# Side-chain edits in a minibinder against a probable molybdenum cofactor guanylyltransferase

The target was a probable molybdenum cofactor guanylyltransferase from Chloroflexota.

Target sequence: MIQSTSTVSAIVLAGGQSRRMGRDKALIDFQGNPVIVHVIAALRELTEDVLVVSNRADLYSPFGARVVPDYHPPCGPLGGLAVGLQTMLHELAIVVACDMPFLNVTLLRGLIERIAQYDAVVPQTGDGFEPLHAVYRRNCHDPIVQRLEHGERRVISFFADVRLRVVPESEWRVLDPTGRSLVNLNTPDDLNLLRSPAENG

Starting binder sequence: SEEEEDEADSEEYISVIRWAIRNFRAAVRRYGPGSPAARKYGRFIAELARKLLAVLRRRIRRGSRRAARQYRIYRRVYLAMRRYLRQ

In silico complex, binder last:
């Protein structure tokens, strides 16, 4: 329907060397499904081109997304982003971590709409960025690879190399007042805090 | 520890298998037991169950009673899917 949503891809970063990188949280049962099922379902409201970057196609292949191999060995989320941008079908990507079960399609559309002449649109939370809940243009690929080749591993390392739009908290909260969409599942306690008291009760 | 890692891997496999079984049953209801959709899920369940059983055997060798219980369940799942796929 909307031209911008038909011209975007979506990249889910599920790569990493061990479960310490949060990979196993994507497959925890949440409301009757692995968490990644919720992530993919939200993204498919925006695009048919959904990629999961992971070297574990054995675990991720059945969820209705294209599984794309990460680097061997993995270089962290920055490497996964580079691979996704190279492989995606469209010129823009929604990029999210694999353990964010409360994605808000309205917020994601809002980030896409803010791309204009920029290369990246990244929400700001407190003192930091949310680079794994953001929009990136394909042309971010080459700056990212250059940073990887110089030993950088932080996702934000290439932000100075591109035309970056930072979306302040006051602006994106208009689209997602609770900020719930930016929640990662880090521990079992995080899951309990997100449940209603009656469900715990 | 190796047991903690194997336990986590087992739970990941089990989570995906349980989801795949639900979808297998839905595909059988909607498209029939011989349908390409049902057989695709069946092949996936069989392959993942085989991998799970290998991990569970390691845990059993280390004395895990939970792994022994899980092994009996998922061995039946594996064998049932193998029989289904031969049809």
């Amino acid at each position: 329907m909307i031209q911008s949503t038909s011209t975007v891809s979506a990249i889910v970063l599920a790569g990493g060397q061990s479960r310490r990188m949060g990979r196993d949280k994507a497959l925890i049962d949440f409301q009757g499904n692995p968490v990644i099922v919720h992530v993919i379902a939200a993204l498919r409201e925006l695009t048919e081109d959904v990629l999961v970057v992971s070297n574990r196609a054995d675990l991720y292949s059945p969820f209705g997304a294209r599984v794309v191999p990460d680097y061997h060995p993995p270089c962290g989320p920055l490497g996964g982003l580079a691979v996704g941008l190279q492989t995606m079908l469209h010129e823009l990507a929604i990029v999210v971590a694999c353990d964010m079960p409360f994605l808000n399609v309205t917020l994601l559309r809002g980030l896409i709409e803010r791309i204009a002449q920029y290369d990246a649109v990244v929400p700001q939370t407190g003192d930091g960025f949310e680079p794994l809940h953001a929009v990136y243009r394909r042309n971010c690929h080459d700056p990212i690879v250059q940073r990887l080749e110089h030993g950088e591993r932080r996702v934000i390392s290439f932000f100075a190399d591109v035309r970056l739009r930072v979306v302040p908290e006051s602006e994106w909260r208009v689209l997602d007042p609770t900020g719930r969409s930016l929640v990662n599942l880090n521990t079992p306690d995080d899951l309990n805090l997100l449940r209603s008291p009656a469900e715990n009760g | 520890s190796e047991e903690e890692e194997d336990e986590a891997d087992s739970e990941e496999y089990i989570s995906v298998i349980r989801w795949a079984i639900r979808n297998f049953r839905a595909a059988v209801r909607r498209y029939g037991p011989g349908s390409p959709a049902a057989r695709k899920y069946g092949r996936f369940i069989a392959e993942l169950a085989r991998k799970l059983l290998a991990v569970l055997r390691r845990r059993i060798r280390r004395g895990s009673r939970r792994a022994a219980r899980q092994y009996r369940i998922y061995r039946r799942v594996y064998l049932a899917m193998r029989r289904y796929l031969r049809q």

All structures and effects on binding were computed predictions, and none was measured.

## Trial 1

Binder glutamate 11, in helix 1, was changed to glutamine; it had no stable contact with the target. Predicted affinity rose, and the variant became the baseline. Gln11 also lacked stable contacts, although binder Phe44 and Lys51 gained packing against target Ser61 and Asp58, respectively. No direct contact of Gln11 explained the gain.

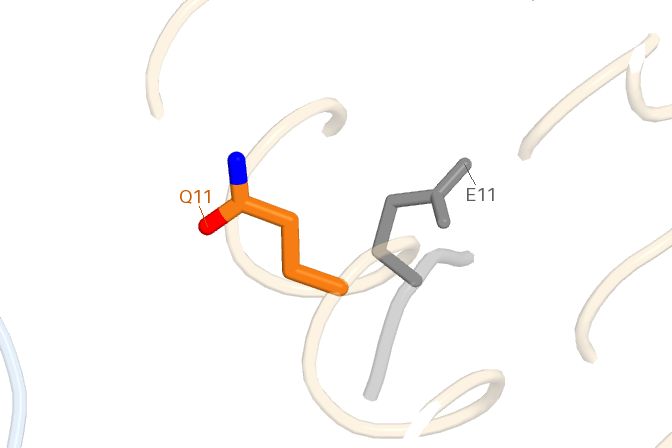
Glutamate 11 to glutamine, with the old side chain gray and the new one orange; target residues, blue in other close-ups, are too distant to appear. Throughout, dashed lines are the polar contacts of just the one model drawn; a bond that most other predictions lack is treated as absent in the text.

## Trial 2

Two helix 1 edits were combined: glutamate 12 to glycine and arginine 22 to methionine. Glu12 had formed a salt bridge with target Arg23 and packed against Leu27, while binder Arg22 had hydrogen-bonded to target Asn33 and the Gly32 backbone. The pair was predicted to be strongly deleterious. No reliable binding mode emerged. Both edits removed polar side chains, and glycine can destabilize a helix, so either could have been responsible.

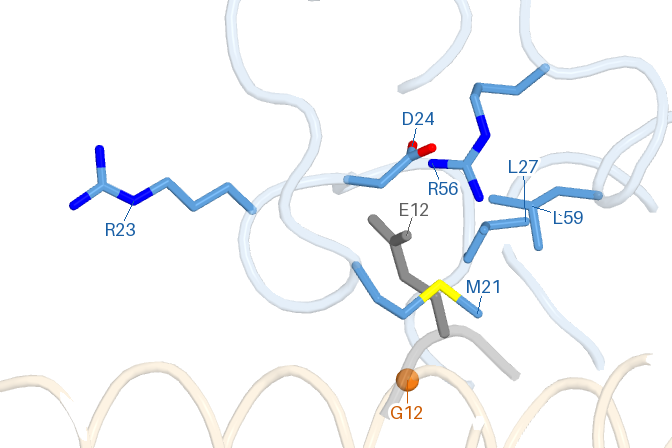
Glutamate 12 to glycine, near target Arg23, Asp24 and Leu27.

## Trial 3

This trial changed alanine 8 to arginine and aspartate 9 to glutamate. Ala8 had rested against target Arg23, and binder Asp9 had formed salt bridges with target Arg19 and Arg23. The variant was predicted to bind more weakly. Arg8 only grazed target Gly22 and Arg23, while binder Glu9 paired with target Arg56 instead. Added positive charge beside an arginine-rich loop may have been unfavorable, but the edits were not separated.

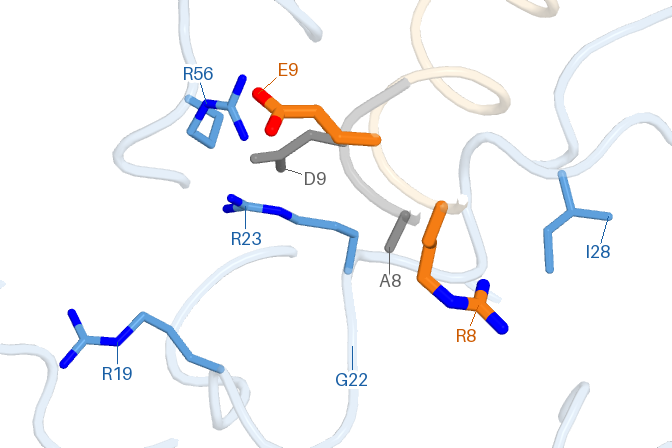
Alanine 8 to arginine and aspartate 9 to glutamate, with target Arg19, Gly22, Arg23 and Arg56.

## Trial 4

Glutamate 12, which contacted target Arg23 and Leu27, was changed to asparagine. Predicted affinity rose sharply, and the edit entered the baseline. Asn12 hydrogen-bonded to target Arg23 and to both the side chain and backbone of Asp24, and packed against Asp24, Leu27 and Leu59. Binder Asp9 gained a salt bridge with target Arg56. The glutamate had lain near Asp24 in the starting design, so the neutral amide probably replaced charge repulsion with hydrogen bonding.

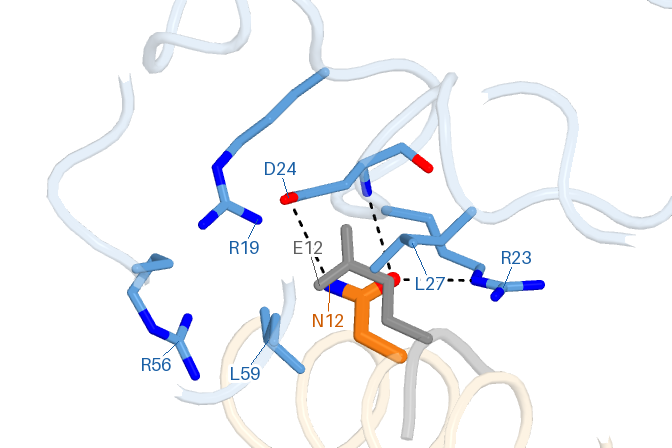
Glutamate 12 to asparagine, among target Arg23, Asp24, Leu27 and Leu59.

## Trial 5

Aspartate 9 to valine was paired with phenylalanine 44 to leucine, in helix 2. The original residues had supplied, respectively, the salt bridge to target Arg56 and packing against target Ser61 and Pro62. Much weaker binding was predicted, and the binder could not be placed with confidence. Loss of the charge, the aromatic surface or both may have been the cause.

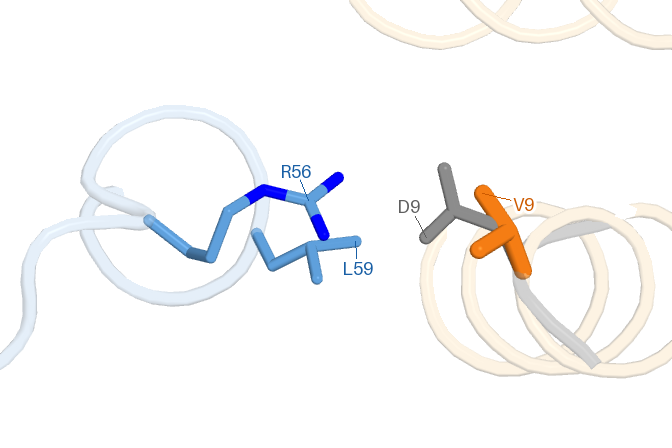
Aspartate 9 to valine, overlaid on the baseline pose beside target Arg56 and Leu59.

## Trial 6

The edit was tryptophan 19 to tyrosine. This helix 1 residue had hydrogen-bonded to target Asn33 and packed against Pro34, Val37, Pro62 and Phe63. Predicted affinity fell. Tyr19 lost the Asn33 and Pro62 contacts, and the binder shifted, gaining salt bridges from its Glu5 to target Arg20 and Arg23 but losing the one to Arg56. The smaller ring apparently covered this hydrophobic patch less completely.

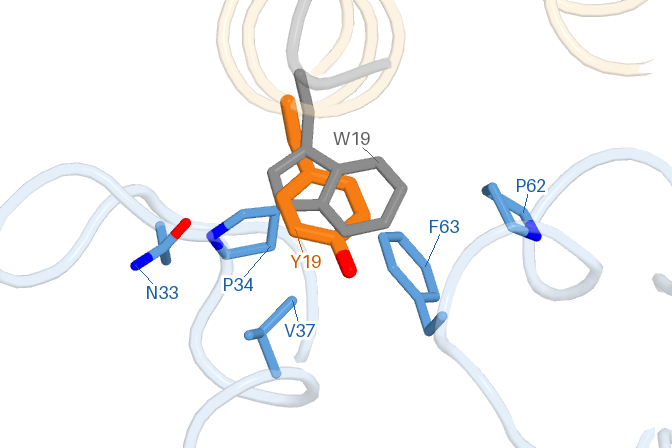
Tryptophan 19 to tyrosine, with target Asn33, Pro34, Val37, Pro62 and Phe63.

## Trial 7

Aspartate 9 to tyrosine was combined with asparagine 12 to tryptophan. Asp9 had paired with target Arg56, and binder Asn12 had contacted target Arg23, Asp24, Leu27 and Leu59. The combination was predicted to be highly deleterious, leaving the binding mode uncertain. Two bulky rings may have crowded a region suited to short polar groups, though their separate effects were unknown.

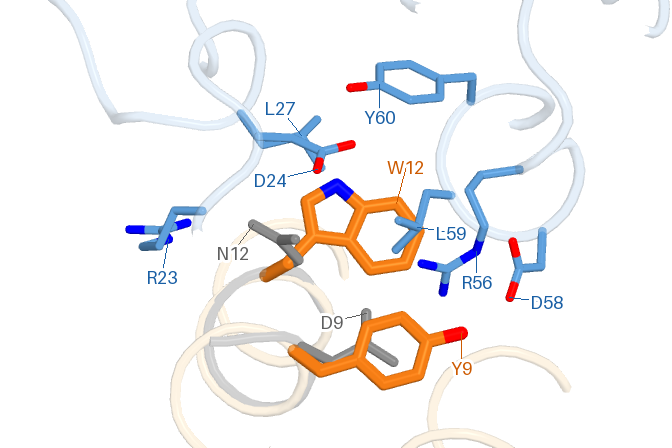
Asparagine 12 to tryptophan and aspartate 9 to tyrosine, overlaid on the baseline pose near target Arg23, Asp24, Leu27 and Arg56.

## Trial 8

Binder arginine 62, a helix 2 residue without lasting target contacts, was changed to serine. Predicted affinity dropped steeply. Ser62 was likewise out of contact, so the interface offered no explanation.

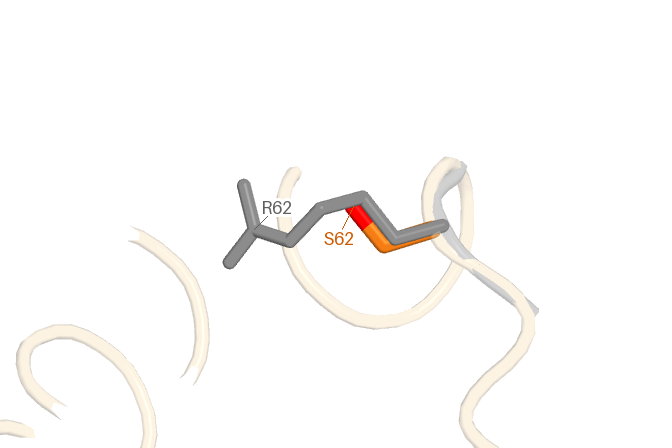
Arginine 62 to serine, with the old binder overlaid on the new pose and no target residue close enough to show.

## Trial 9

In helix 2, leucine 48 was changed to phenylalanine. The leucine had only brushed target Asp58 and Pro62. This variant was predicted to bind far more weakly and had no dependable placement. The larger, rigid ring may have clashed with the target or disturbed the binder's own packing.

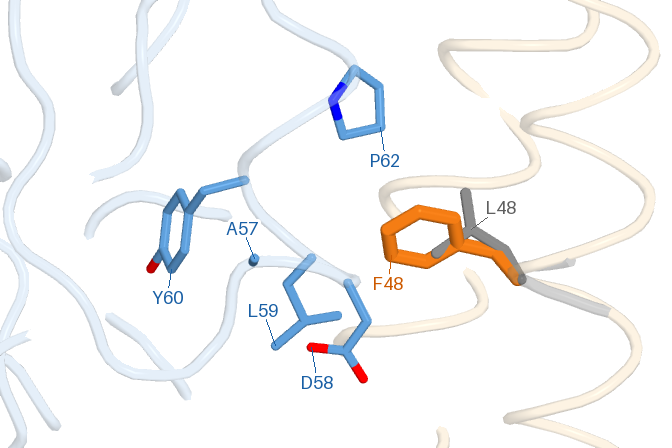
Leucine 48 to phenylalanine, overlaid on the baseline pose near target Asp58 and Pro62.

## Trial 10

The edits were tryptophan 19 to arginine and lysine 51 to arginine. Trp19 had covered the target patch around Pro34 and Phe63, and binder Lys51 had lain against target Asp58. Predicted affinity fell substantially, with no well-defined complex. Putting a charge on the hydrophobic patch was a plausible cause, although an effect at position 51 could not be excluded.

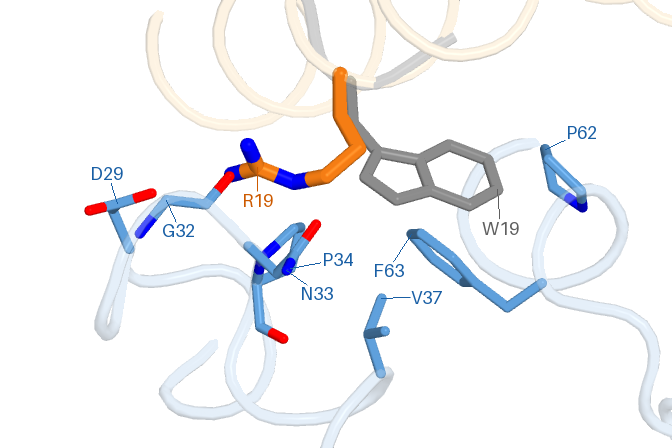
Tryptophan 19 to arginine, overlaid on the baseline pose against target Pro34, Val37, Pro62 and Phe63.

## Trial 11

Serine 15, which hydrogen-bonded to target Arg23 from helix 1, was changed to arginine. The edit was predicted to be strongly deleterious. No credible pose was found, perhaps because a long, positive side chain was crowded and repelled beside Arg23.

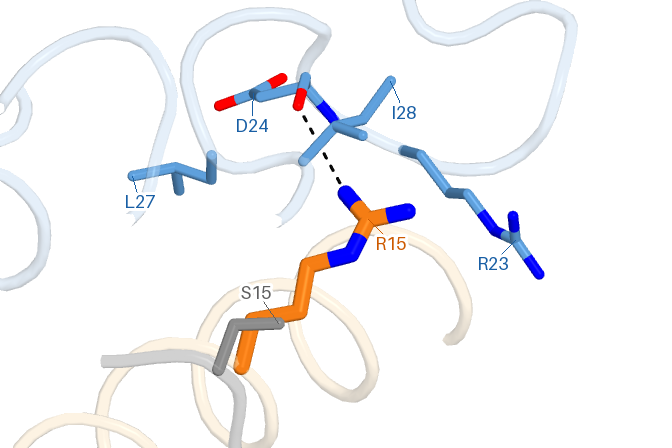
Serine 15 to arginine, near target Arg23, Asp24 and Leu27.

## Trial 12

Tyrosine 13 was changed to asparagine. The tyrosine had hydrogen-bonded to target Arg56 and Asp58 and packed against Leu59. A large fall in predicted affinity followed, and the binder's position became uncertain. Asparagine was probably too short to preserve those bonds and too polar to replace the ring's packing.

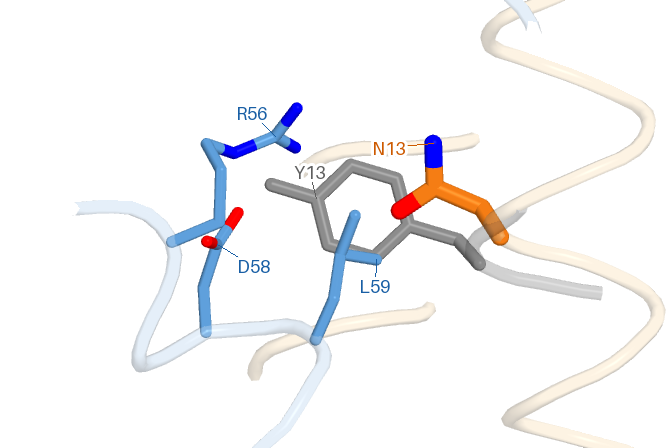
Tyrosine 13 to asparagine, with target Arg56, Asp58 and Leu59.

## Trial 13

Aspartate 9 to threonine accompanied arginine 22 to lysine. The original residues had bonded to target Arg56 and the target Gly32 backbone, respectively. The variant was predicted to bind much more weakly. Lys22 kept the backbone hydrogen bond, whereas Thr9 made no stable contact, and packing against target Asp58, Ser61 and Pro62 diminished. This suggested that the lost salt bridge mattered, but neither edit was tested alone.

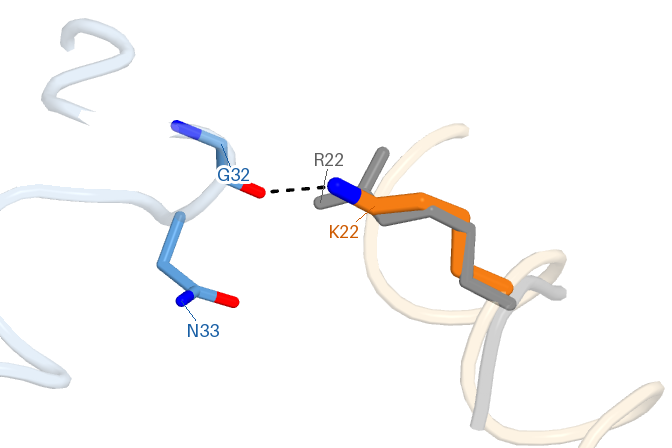
Arginine 22 to lysine, beside target Gly32 and Asn33.

## Trial 14

Valine 16, nestled against target Leu27, Pro62 and Phe63, was changed to leucine. The edit was predicted to be severely deleterious, and no trustworthy complex resulted. Both side chains are hydrophobic, so the likely problem was leucine's extra length or different branching in a snug site.

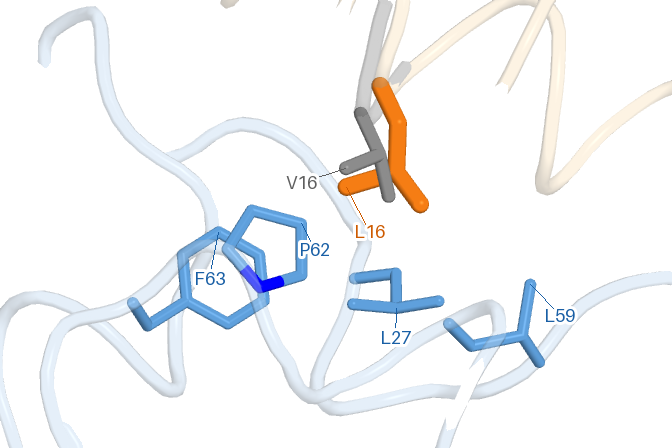
Valine 16 to leucine, among target Leu27, Leu59, Pro62 and Phe63.

## Trial 15

Serine 15, the hydrogen-bond partner of target Arg23, was changed to valine. The effect was predicted to be roughly neutral, and the baseline was retained. Val15 packed against target Leu27 and Pro34, while binder positions 11, 12 and 15 lost interactions with target Arg23. New hydrophobic contact apparently offset the lost hydrogen bonds.

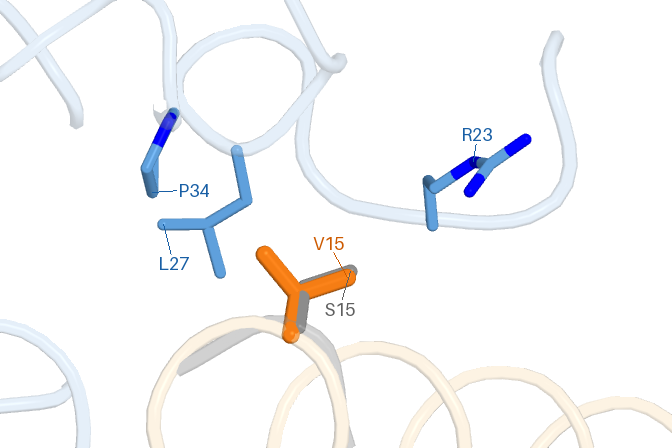
Serine 15 to valine, with target Arg23, Leu27 and Pro34.

## Trial 16

Two edits were made: phenylalanine 24 to tyrosine and phenylalanine 44 to tyrosine. Binder Phe24 had no stable target contact, whereas Phe44 had packed against target Ser61 and Pro62. The pair was predicted to be beneficial and became the baseline. Tyr44 kept its packing and added a hydrogen bond to the Ser61 backbone, while binder Tyr24 remained out of contact. That bond was a plausible explanation, but an indirect contribution from Tyr24 remained possible.

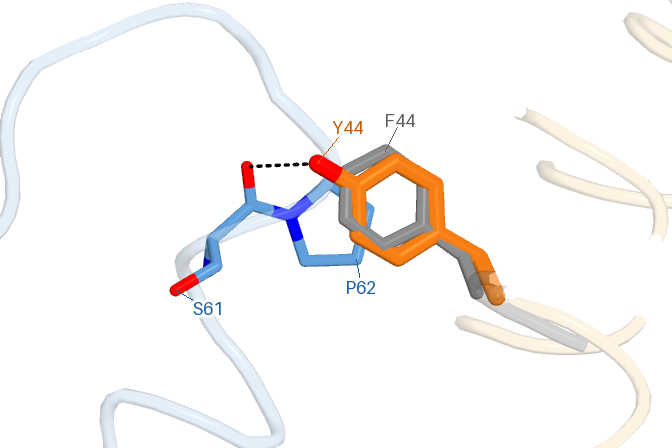
Phenylalanine 44 to tyrosine, against target Ser61 and Pro62.

## Trial 17

Tyrosine 13, which hydrogen-bonded to target Arg56 and Asp58 and packed against Asp58 and Leu59, was changed to leucine. Predicted affinity declined. Leu13 retained only the Leu59 contact. The loss was milder than with asparagine, suggesting that both hydrophobic bulk and tyrosine's hydrogen bonds contributed.

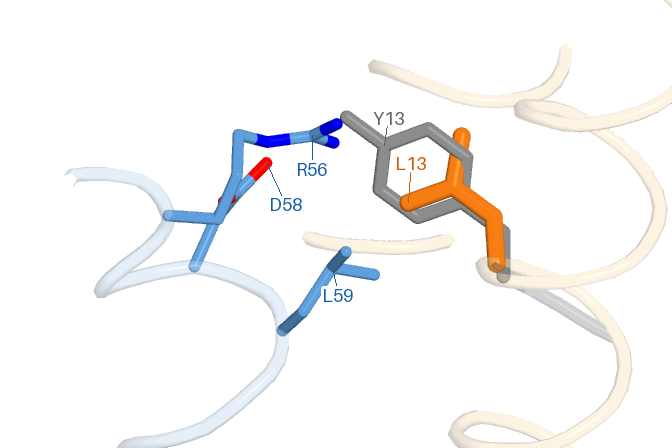
Tyrosine 13 to leucine, beside target Arg56, Asp58 and Leu59.

## Trial 18

Glutamine 11, which by now lay against target Arg23, was changed to tyrosine. The variant was predicted to bind more weakly. Tyr11 also packed against Arg23, but binder Ser15 lost its hydrogen bond to that residue. The ring may have disturbed the arginine without adding compensating contacts.

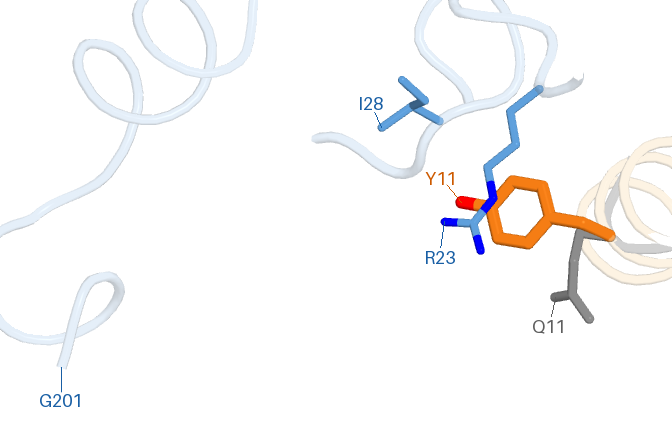
Glutamine 11 to tyrosine, near target Arg23, Ile28 and Gly201.

## Final design and target preferences

The best design, from trial 16, carried glutamate 11 to glutamine, glutamate 12 to asparagine, phenylalanine 24 to tyrosine and phenylalanine 44 to tyrosine. It was predicted to bind far more tightly than the starting design, with a confidently modelled interface.

Final binder sequence: SEEEEDEADSQNYISVIRWAIRNYRAAVRRYGPGSPAARKYGRYIAELARKLLAVLRRRIRRGSRRAARQYRIYRRVYLAMRRYLRQ

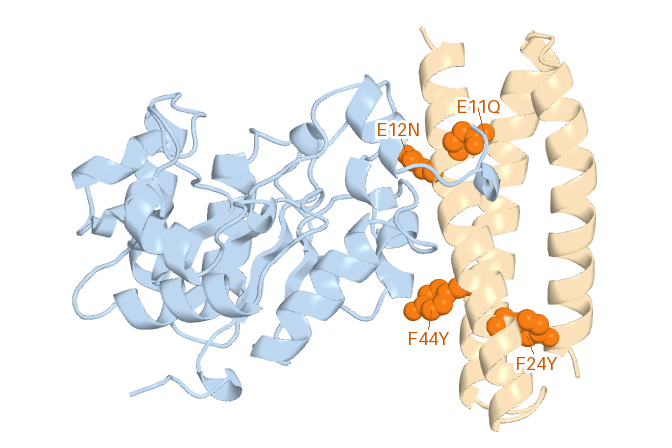
The final complex, with the target pale blue, the binder pale orange and side chains differing from the start as orange spheres.

The predictions favored an interface carried mainly by helix 1. Its hydrophobic center preferred a compact valine at binder position 16, against target Leu27, Pro62 and Phe63, and a broad tryptophan at binder position 19. On the polar side, the predictions favored a short neutral amide at position 12, facing target Asp24, and tyrosine at binder position 13, bridging target Arg56 and Asp58. Glutamine was preferred at binder position 11, and position 15 accepted serine or valine. Binder Asp9, Arg22 and Tyr44 bonded to target Arg56, Gly32 and Ser61, respectively, although the evidence for each came from paired edits.

The predictions disfavored a negative charge at binder position 12, arginine at 15, larger side chains at 16 and 48, and smaller ones at 13 and 19. Replacing binder Arg62 with serine was also predicted to be costly, so a residue away from the interface was not necessarily free to change.